The target was a viral A-type inclusion protein from Bacteroidota, possibly a single domain of it.

Target sequence: MKKIALALVGLSMLWACNNSPAQVENSSASTSENSESLKKEVMELHDKVMPQMTPMSKLQGQLMQASVGRADSIDIMTAATELKYAKEAMMVWMREFSSNFEESWSEEEKVAFFKSEKMKMERIDSKTTDALAAGNELLAKLEAQTPAQDSASAAE

Starting minibinder sequence: MSEESKEELEFAREWLEKALKELEEYVKENPSPEAEEAIKMVKEVLKNGKGAKELHEEVYENREKFPMRLLFAVYYYYMAALEQQ

Structure prediction before any mutation:
């Protein structure tokens, strides 16, 4: 099986959750270090990225179609692949986040979990942003090369 | 490719079914028109495979009113359904 199961991004989440350093309790920072505040930050970040999934899927398809029949399509396929990987990272993250969170954890365990997940979502956000920017720029260049030039014929 | 996409959609469907059961239980203790509408929409998606985009939009727009597990099941299903296109 090669590495299909290599969704990868979520594998290490479990370890941080199982260590309960009972000594750390007792003082969530008053500003933003409690578990509810961190959970809100994680969800806000996820909700910021989530609307980009449909545009990414569309752009991936457009790039795949633009690559058909081209002898020199490596850059196009690379951009399409980065969009695919960013989308898959979000899907894997949602599965792992939902599977790993335990409501019964101590406050300290929840805080550690959400801090780690926030960093993972920040990375997914960056991957998504970069893949969209690169893909859109490439598609725009390809469309400028492909359409009939300014000598397009009559009305229509 | 298409085999992988079918397995993904089957997983997503099972997840959405579990989320529906949890949502139905949730509504008994926390009734709301939004939750009852979401239940109806999820049932329609599970029954005929249509409406995933509309369900996604409804749940996203009201996301503060739903359990996280429903949100993720709906989002995941929509993303898996997009790959079937």
């Amino acid at each position: 099986m090669k590495k299909i199961a290599l969704a990868l991004v979520g594998l290490s989440m479990l370890w941080a959750c199982n260590n309960s350093p009972a000594q750390v309790e007792n003082s969530s920072a008053s500003t933003s270090e409690n578990s509810e505040s961190l959970k809100k930050e994680v969800m806000e970040l996820h909700d910021k990225v989530m609307p980009q999934m449909t545009p990414m899927s569309k752009l991936q398809g457009q790039l795949m179609q633009a690559s058909v029949g081209r002898a020199d399509s490596i850059d196009i396929m690379t951009a399409a692949t980065e969009l695919k990987y960013a989308k898959e990272a979000m899907m894997v993250w949602m599965r792992e986040f939902s599977s790993n969170f335990e409501e019964s954890w101590s406050e300290e365990e929840k805080v550690a979990f959400f801090k780690s997940e926030k960093m993972k979502m920040e990375r997914i956000d960056s991957k998504t942003t970069d893949a969209l920017a690169a893909g859109n720029e490439l598609l725009a260049k390809l469309e400028a090369q492909t359409p009939a030039q300014d000598s397009a014929s009559a009305a229509e | 490719m298409s085999e992988e996409s079918k397995e993904e959609l089957e997983f997503a469907r099972e997840w959405l079914e579990k989320a529906l059961k949890e949502l139905e239980e949730y509504v008994k203790e926390n009734p709301s028109p939004e939750a009852e509408e979401a239940i109806k929409m999820v049932k329609e998606v599970l029954k005929n495979g249509k409406g995933a985009k509309e369900l996604h939009e409804e749940v996203y727009e009201n996301r503060e009113k739903f359990p996280m597990r429903l949100l993720f099941a709906v989002y995941y299903y929509y993303m898996a359904a997009l790959e079937q296109q």

All structures and binding effects described here were computed rather than measured.

## Candidate 1: F11L+H56F+L82F

Applied to the starting binder, F11L+H56F+L82F was predicted to be highly detrimental to binding. Binder F11, on helix 1, had rested against target R95, which the smaller leucine only grazed. Position 56 stayed marginal to target M50, and position 82 lost its faint contact with target T54 and S57. Losing the ring beside R95 may have mattered, but no mutation was tested alone. The starting binder remained the template, the best design so far.

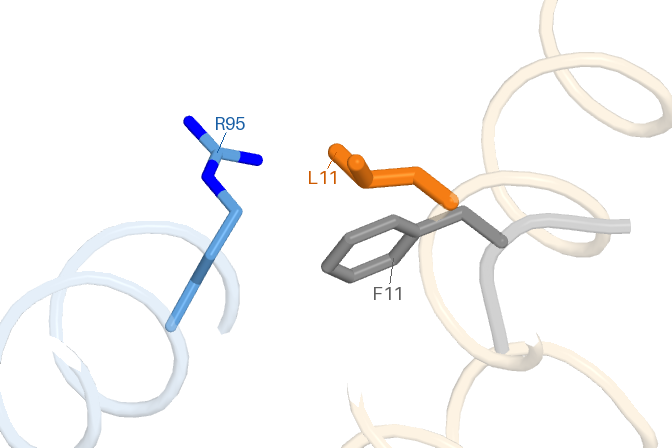
F11L beside target R95, with the old side chain in gray, the new one in orange and target residues in blue. Dashes in these pictures mark polar contacts in a single prediction; a bond that most other predictions lack is treated as absent in the text.

## Candidate 2: Y75W+M79K

Adding Y75W+M79K was expected to make binding much weaker, and the pair was dropped. On binder helix 4, Y75 had lain against target H46 and M50, and M79 among target M50, M53, K87, M90 and M91. The variant could not be placed reliably, so its contacts were unknown. A charge among methionines and a bulkier ring next door were both plausible liabilities.

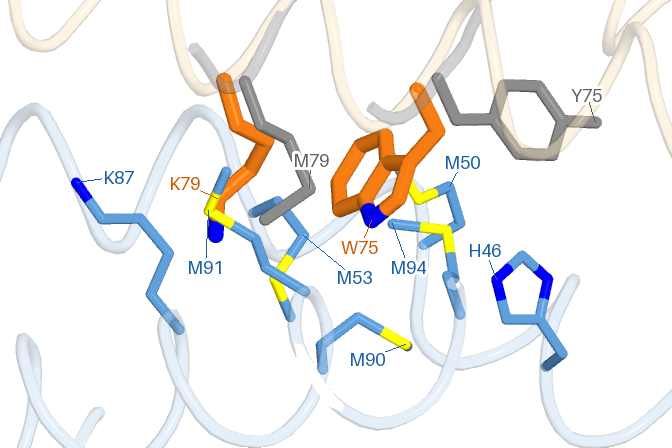
Y75W+M79K laid onto the earlier pose, near target H46, M50, M53, K87, M90 and M91.

## Candidate 3: M79W

The predicted affinity of the M79W variant was severely compromised. The binder shifted, and its tryptophan met target M50, P51 and M53, giving up K87, M90 and M91. Binder W15 also lost target M94. The broad, rigid indole apparently could not fit where methionine had, and the template was kept.

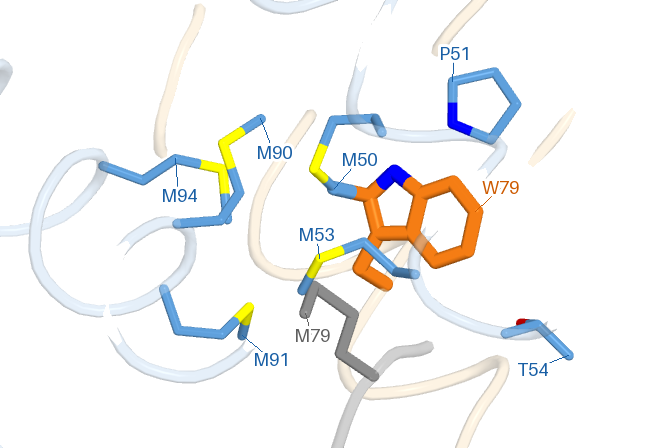
M79W among target M50, P51, M53, M90 and M91.

## Candidate 4: M68L

The modelled grip of the M68L variant loosened sharply, and it was set aside. Leucine, at the start of binder helix 4, met target K39, M43 and F97 just as methionine had, although the binder moved on the target. With the same partners and similar hydrophobic chemistry, the local contacts did not explain the loss.

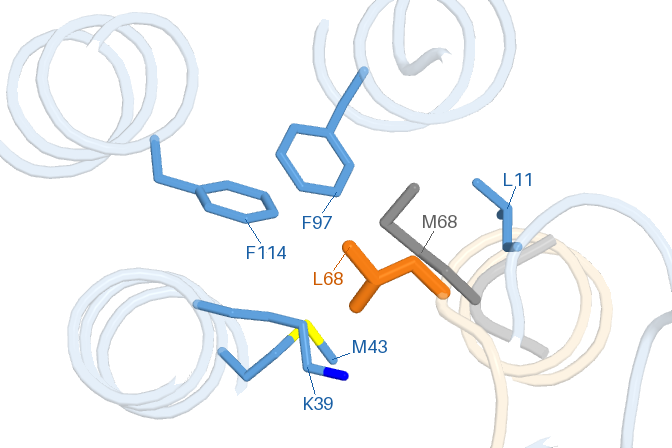
M68L near target K39, M43 and F97, with the old binder laid onto the new pose.

## Candidate 5: Y78Q

Y78Q was predicted to be detrimental to binding. Binder Y78, on helix 4, had formed a hydrogen bond with target T54, whereas glutamine made no lasting contact. Glutamine can form such bonds too, but probably lacked the reach and rigidity to hold this one. Tyrosine was retained.

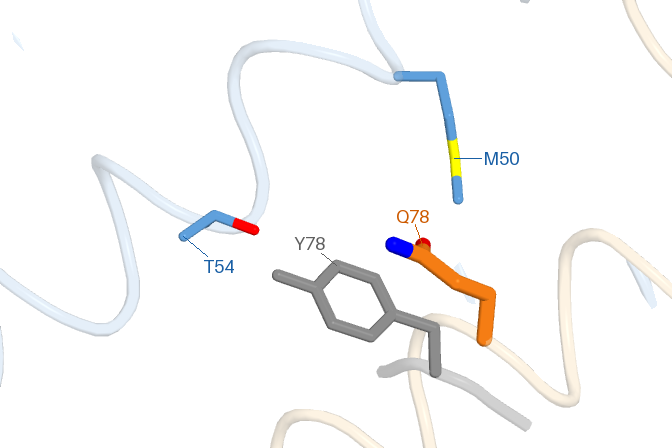
Y78Q beside target M50 and T54.

## Candidate 6: Y60K+R63H

With Y60K+R63H, binding was expected to be far weaker. On binder helix 3, Y60 had lain against target D47 and P51 and hydrogen-bonded to the D47 backbone, while R63 formed a salt bridge with D47. Neither replacement stayed in touch with the target. Histidine, shorter and mostly uncharged, was a poor stand-in for arginine, and a nearby lysine evidently did not compensate. Both mutations were discarded.

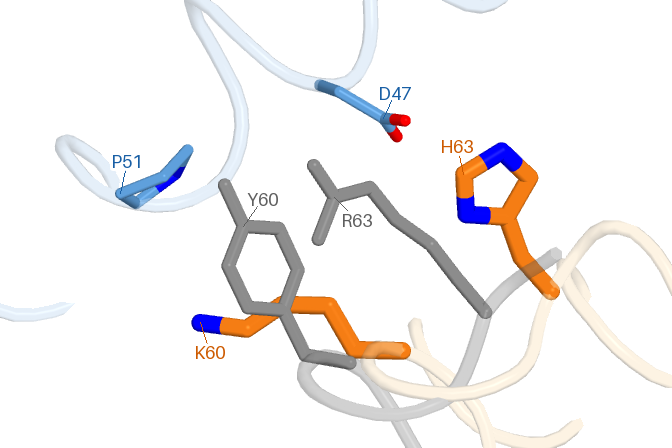
Y60K+R63H near target D47 and P51.

## Candidate 7: W15V

For W15V, the computed affinity improved. Tryptophan on binder helix 1 had pressed against target M94, R95 and S98, while valine only brushed R95, S98 and S99. Elsewhere, binder M68 gained target F114, and binder R69 settled against target S98 and hydrogen-bonded to its backbone. Binder F72 lost target M94, and binder Y76 its hydrogen bond to target R95. Removing bulk may have let the start of helix 4 seat better. This variant became the template.

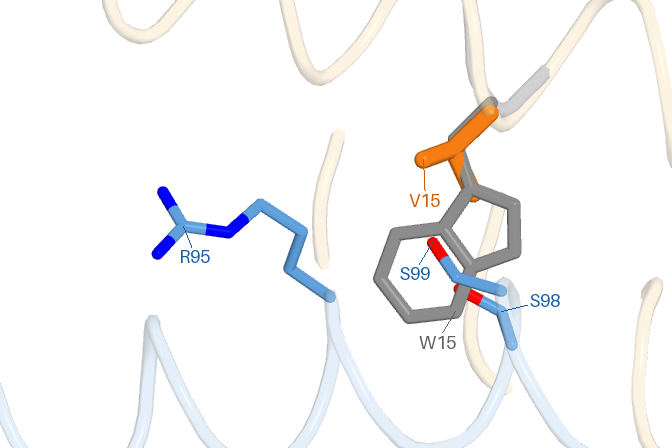
W15V near target R95, S98 and S99, with the old binder laid onto the new pose.

## Candidate 8: Y26H+M68F

The predicted hold of Y26H+M68F on the target slackened greatly. Binder position 26, on helix 1, had no persistent contact before or after. Binder F68 kept methionine's partners, target K39, M43, F97, F101 and F114, and binder K18 gained a salt bridge to target E102. These contacts left the decline unexplained, and neither mutation was carried forward.

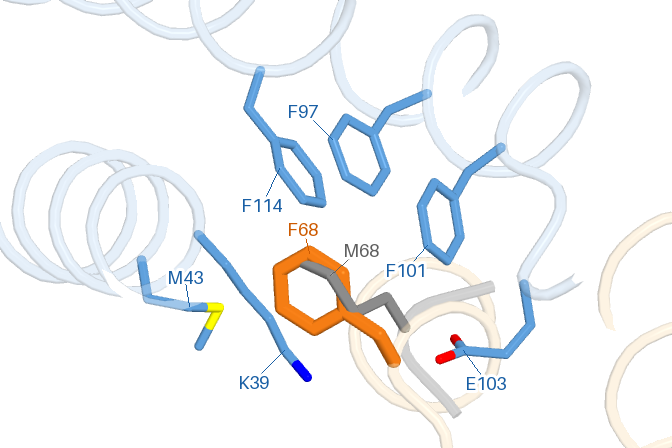
M68F among target K39, M43, F97, F101 and F114.

## Candidate 9: Y75F+E83R

Applied to the template, Y75F+E83R was predicted to harm binding badly. Without its hydroxyl, binder residue 75 kept target H46 but lost M50. The charge reversal at binder position 83, late in helix 4, traded a salt bridge with target K87 for one with E88 and a contact with M91. Binder E8 also lost its bridge to target R95. The new pairing apparently did not offset these losses, and the template stood.

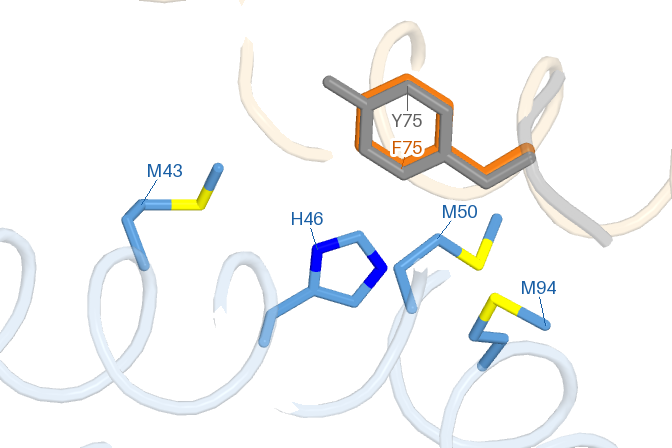
Y75F near target M43, H46, M50 and M94.

## Candidate 10: V42A+R69K

Adding V42A+R69K was expected to make binding tighter. Binder position 42, on helix 2, had no regular target contact in either form. Like arginine, binder K69 formed a salt bridge with target E102 and hydrogen bonds to the backbone of S98 and F101. It gave up the bond to S99 but added one from its own backbone to S98, and binder F72 regained target M94. Lysine may have suited this helix-to-loop junction of the target, though an indirect effect of V42A was also possible. Both entered the template.

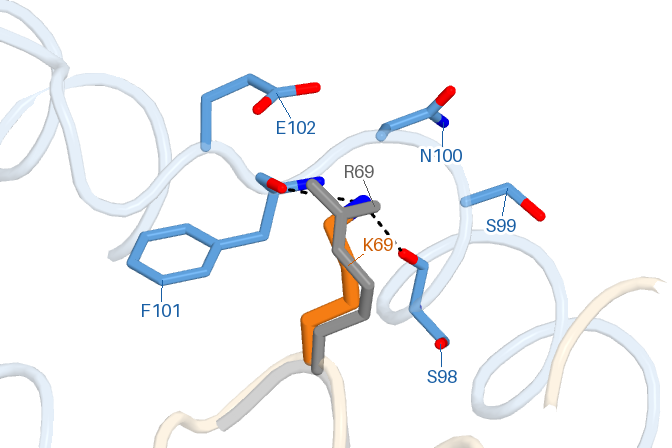
R69K beside target S98, S99, F101 and E102.

## Candidate 11: K69Y+Y76Q

Predicted affinity fell steeply with K69Y+Y76Q, and the pair was rejected. No dependable binding arrangement emerged. Tyrosine removed the charge that binder K69 had offered target E102, while glutamine removed the ring that binder Y76 had laid against target M91 and R95. Either loss could have unsettled helix 4.

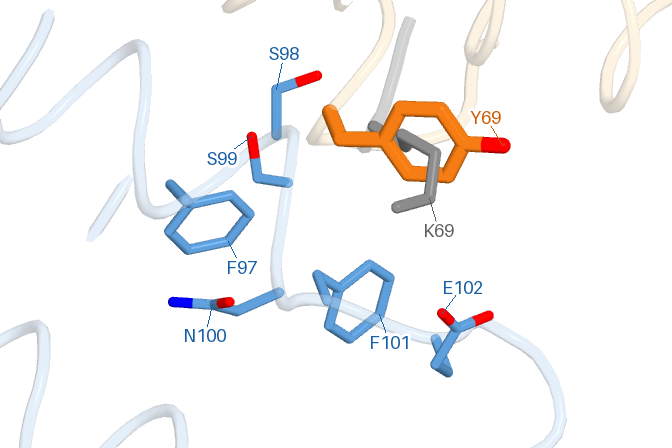
K69Y laid onto the earlier pose, near target S98, F101 and E102.

## Candidate 12: P67N+F72L

In the model, the grip of P67N+F72L loosened. Binder position 67, in the loop before helix 4, remained peripheral, with asparagine skimming target F101 and E103. Binder F72 had sat among target M43, H46, W93, M94 and F97; leucine lost H46 and picked up S98. Binder L71 also lost target M43. Leucine may have filled this aromatic-rich site less well, or the loop may have missed proline's stiffness. The template was unchanged.

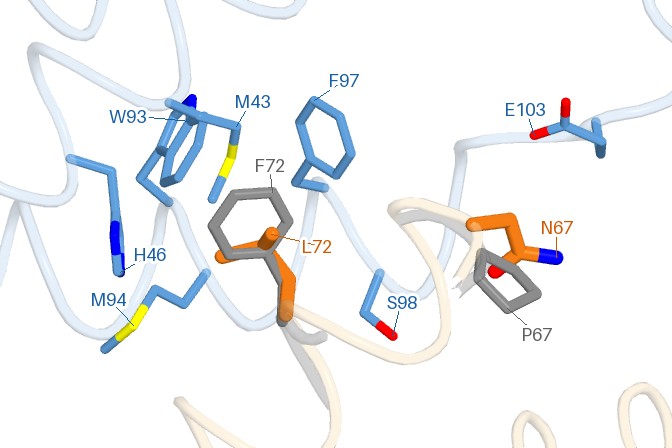
P67N+F72L near target M43, H46, W93, M94, F97 and E103.

## Candidate 13: H56Y

H56Y was predicted to be roughly neutral for binding. Tyrosine on binder helix 3 made fuller contact with target M50, which histidine had only grazed. Aromatic rings generally pair well with methionine, but this addition brought no clear advantage and was not adopted.

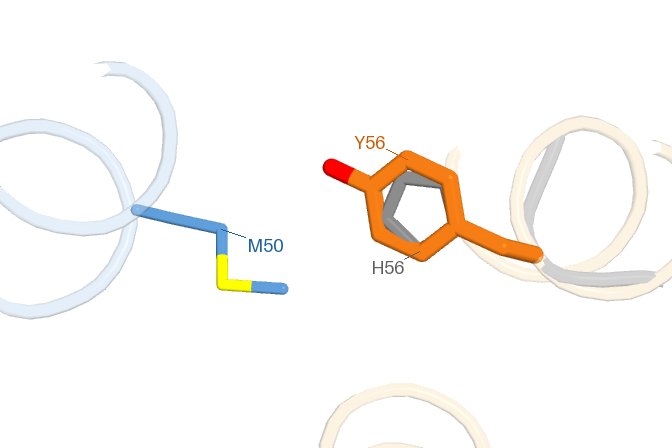
H56Y beside target M50, with the old binder laid onto the new pose.

## Candidate 14: F72Y+A73Y

Introducing F72Y+A73Y was expected to weaken binding considerably. Binder Y72 kept phenylalanine's partners, and Y73 leaned on target S98, which alanine had scarcely reached. However, binder K69 lost its hydrogen bond to the S98 backbone, and binder E8 its salt bridge to target R95. A hydroxyl in a largely nonpolar site, or crowding at S98, could have been responsible. Neither mutation was kept.

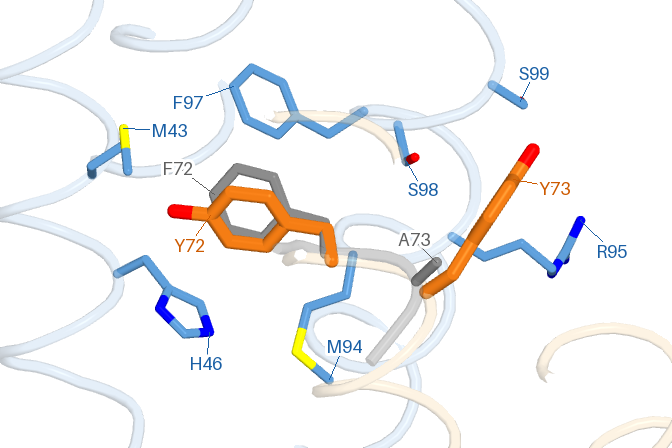
F72Y+A73Y near target M43, H46, M94, F97 and S98.

## Candidate 15: V15I+R63K+Y75W

The computed affinity of V15I+R63K+Y75W was heavily compromised. Binder I15 made firmer contact with target R95, and binder K63 preserved the salt bridge to target D47. Binder W75 kept target H46 but exchanged M50 for M43, while binder F72 lost target M94. The loss of M50 echoed Y75F and suggested that tyrosine fitted best, though neither substitution was isolated. The template stayed in place.

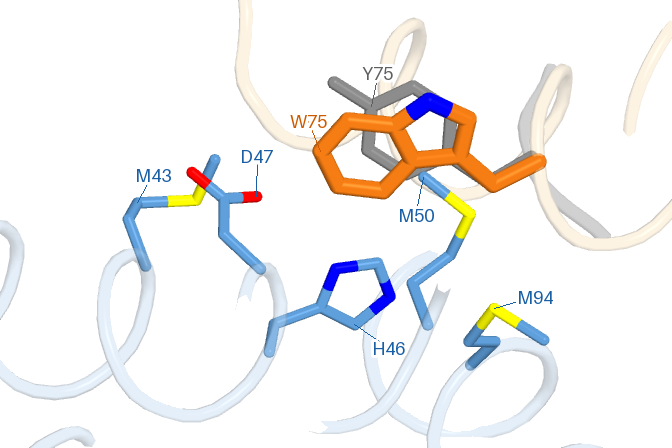
Y75W among target M43, H46, D47, M50 and M94.

## Candidate 16: R63K+Y76W+M79L

With R63K+Y76W+M79L, the predicted grip became much looser. Binder K63 again paired with target D47, and binder W76 added target M94 to M91 and R95. Binder L79, however, held only target M50 and M53, losing M91 and M94. The binder shifted, and its K69 backbone lost the bond to target S98. As with M79W, position 79 no longer spanned the methionine patch, a possible cause of the decline. All three were dropped.

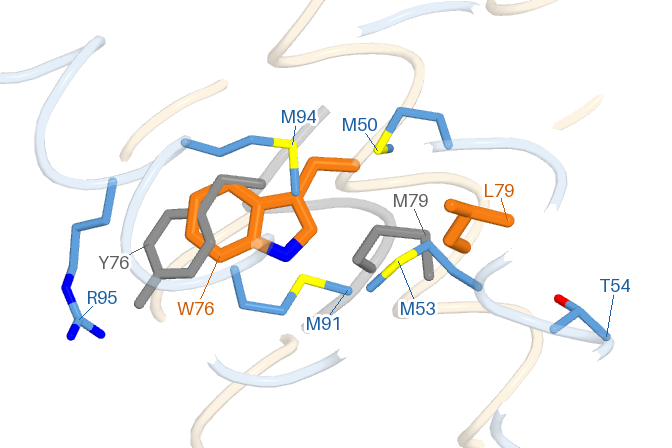
Y76W+M79L among target M50, M53, M91, M94 and R95.

## Candidate 17: L71I

On the template, L71I was predicted to have little effect on binding. Both side chains, on binder helix 4, rested against target M43. That contact seemed to need a hydrophobic partner without being particular about its branching. Leucine stayed.

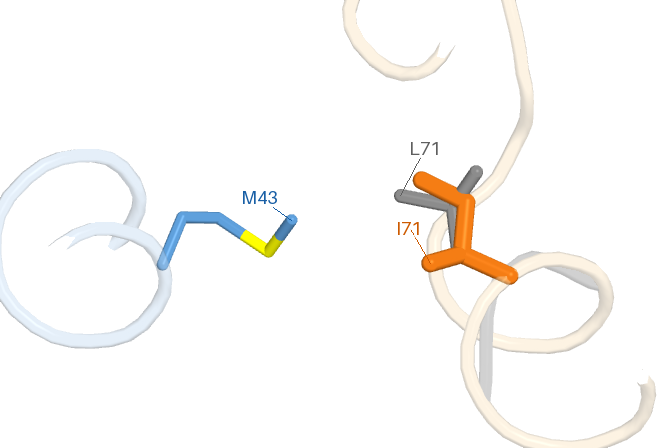
L71I beside target M43.

## Candidate 18: F66L+M68L+M79Y

Adding F66L+M68L+M79Y was expected to strengthen binding, and the variant became the template. Binder loop position 66 made no sustained target contact before or after. Binder L68 lost target M43 but kept K39, F97, F101 and F114, and its backbone hydrogen-bonded to target E103. Binder Y79 lost target M94 but still spanned M50, M53 and M91, adding a hydrogen bond to the M50 backbone. Binder Y26, Y60 and R63 gained contacts with target E103, M50 and M43, respectively.

Tyrosine's combination of ring and hydroxyl may have suited position 79, but no single mutation could be credited. M68L had fared badly alone in the starting binder, so it was either tolerated in this new setting or outweighed by its companions.

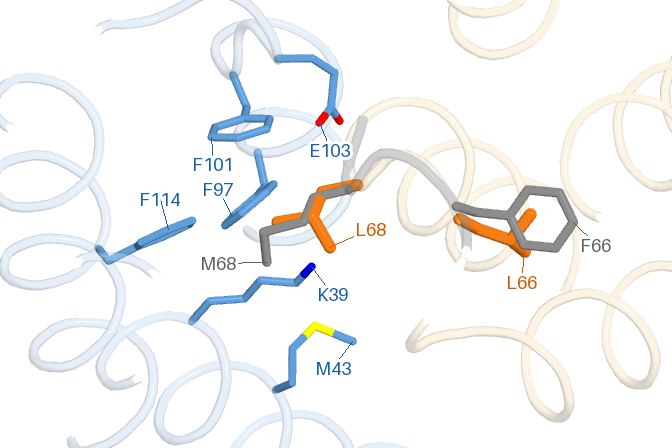
F66L+M68L near target K39, M43, F97, F101, E103 and F114.

## The design and its target

The best design overall carried W15V+V42A+F66L+M68L+R69K+M79Y. It was predicted to bind far better than the starting binder, with a confidently modelled interface.

Final sequence: MSEESKEELEFAREVLEKALKELEEYVKENPSPEAEEAIKMAKEVLKNGKGAKELHEEVYENREKLPLKLLFAVYYYYYAALEQQ

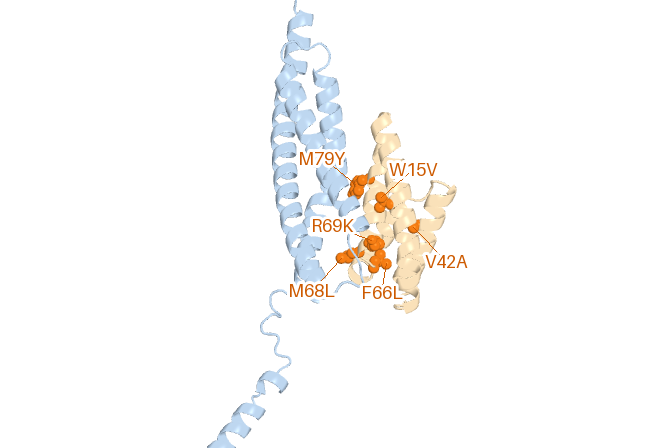
The final complex, with the target in pale blue, the binder in pale orange and side chains that differ from the start as orange spheres.

The predictions favored a binder whose helix 4 laid hydrophobic side chains along the target's methionine-rich, aromatic surface. Binder F72 occupied the site formed by target M43, H46, W93, M94 and F97, with binder Y75 against target H46 and M50 and binder Y76 against target M91 and R95. Binder position 79 did best with tyrosine or methionine reaching target M50, M53 and M91 together. Position 68 called for methionine or, depending on context, leucine beside target F97, F101 and F114, while position 71 accepted leucine or isoleucine.

Around this core, the predictions favored complementary charges: binder K69 at target E102 and the adjacent backbone, binder R63 at target D47, and binder E83 at target K87. They also supported keeping binder F11, Y60 and Y78, and using a small valine rather than tryptophan at binder position 15.

The clearest changes to avoid were M79W and Y78Q, each unfavorable alone. Variants with lysine or leucine at 79, phenylalanine at 68, or replacements at 72, 75 or 76 also fared poorly, though always with other mutations present. Extra bulk and extra contact did not reliably improve predicted binding.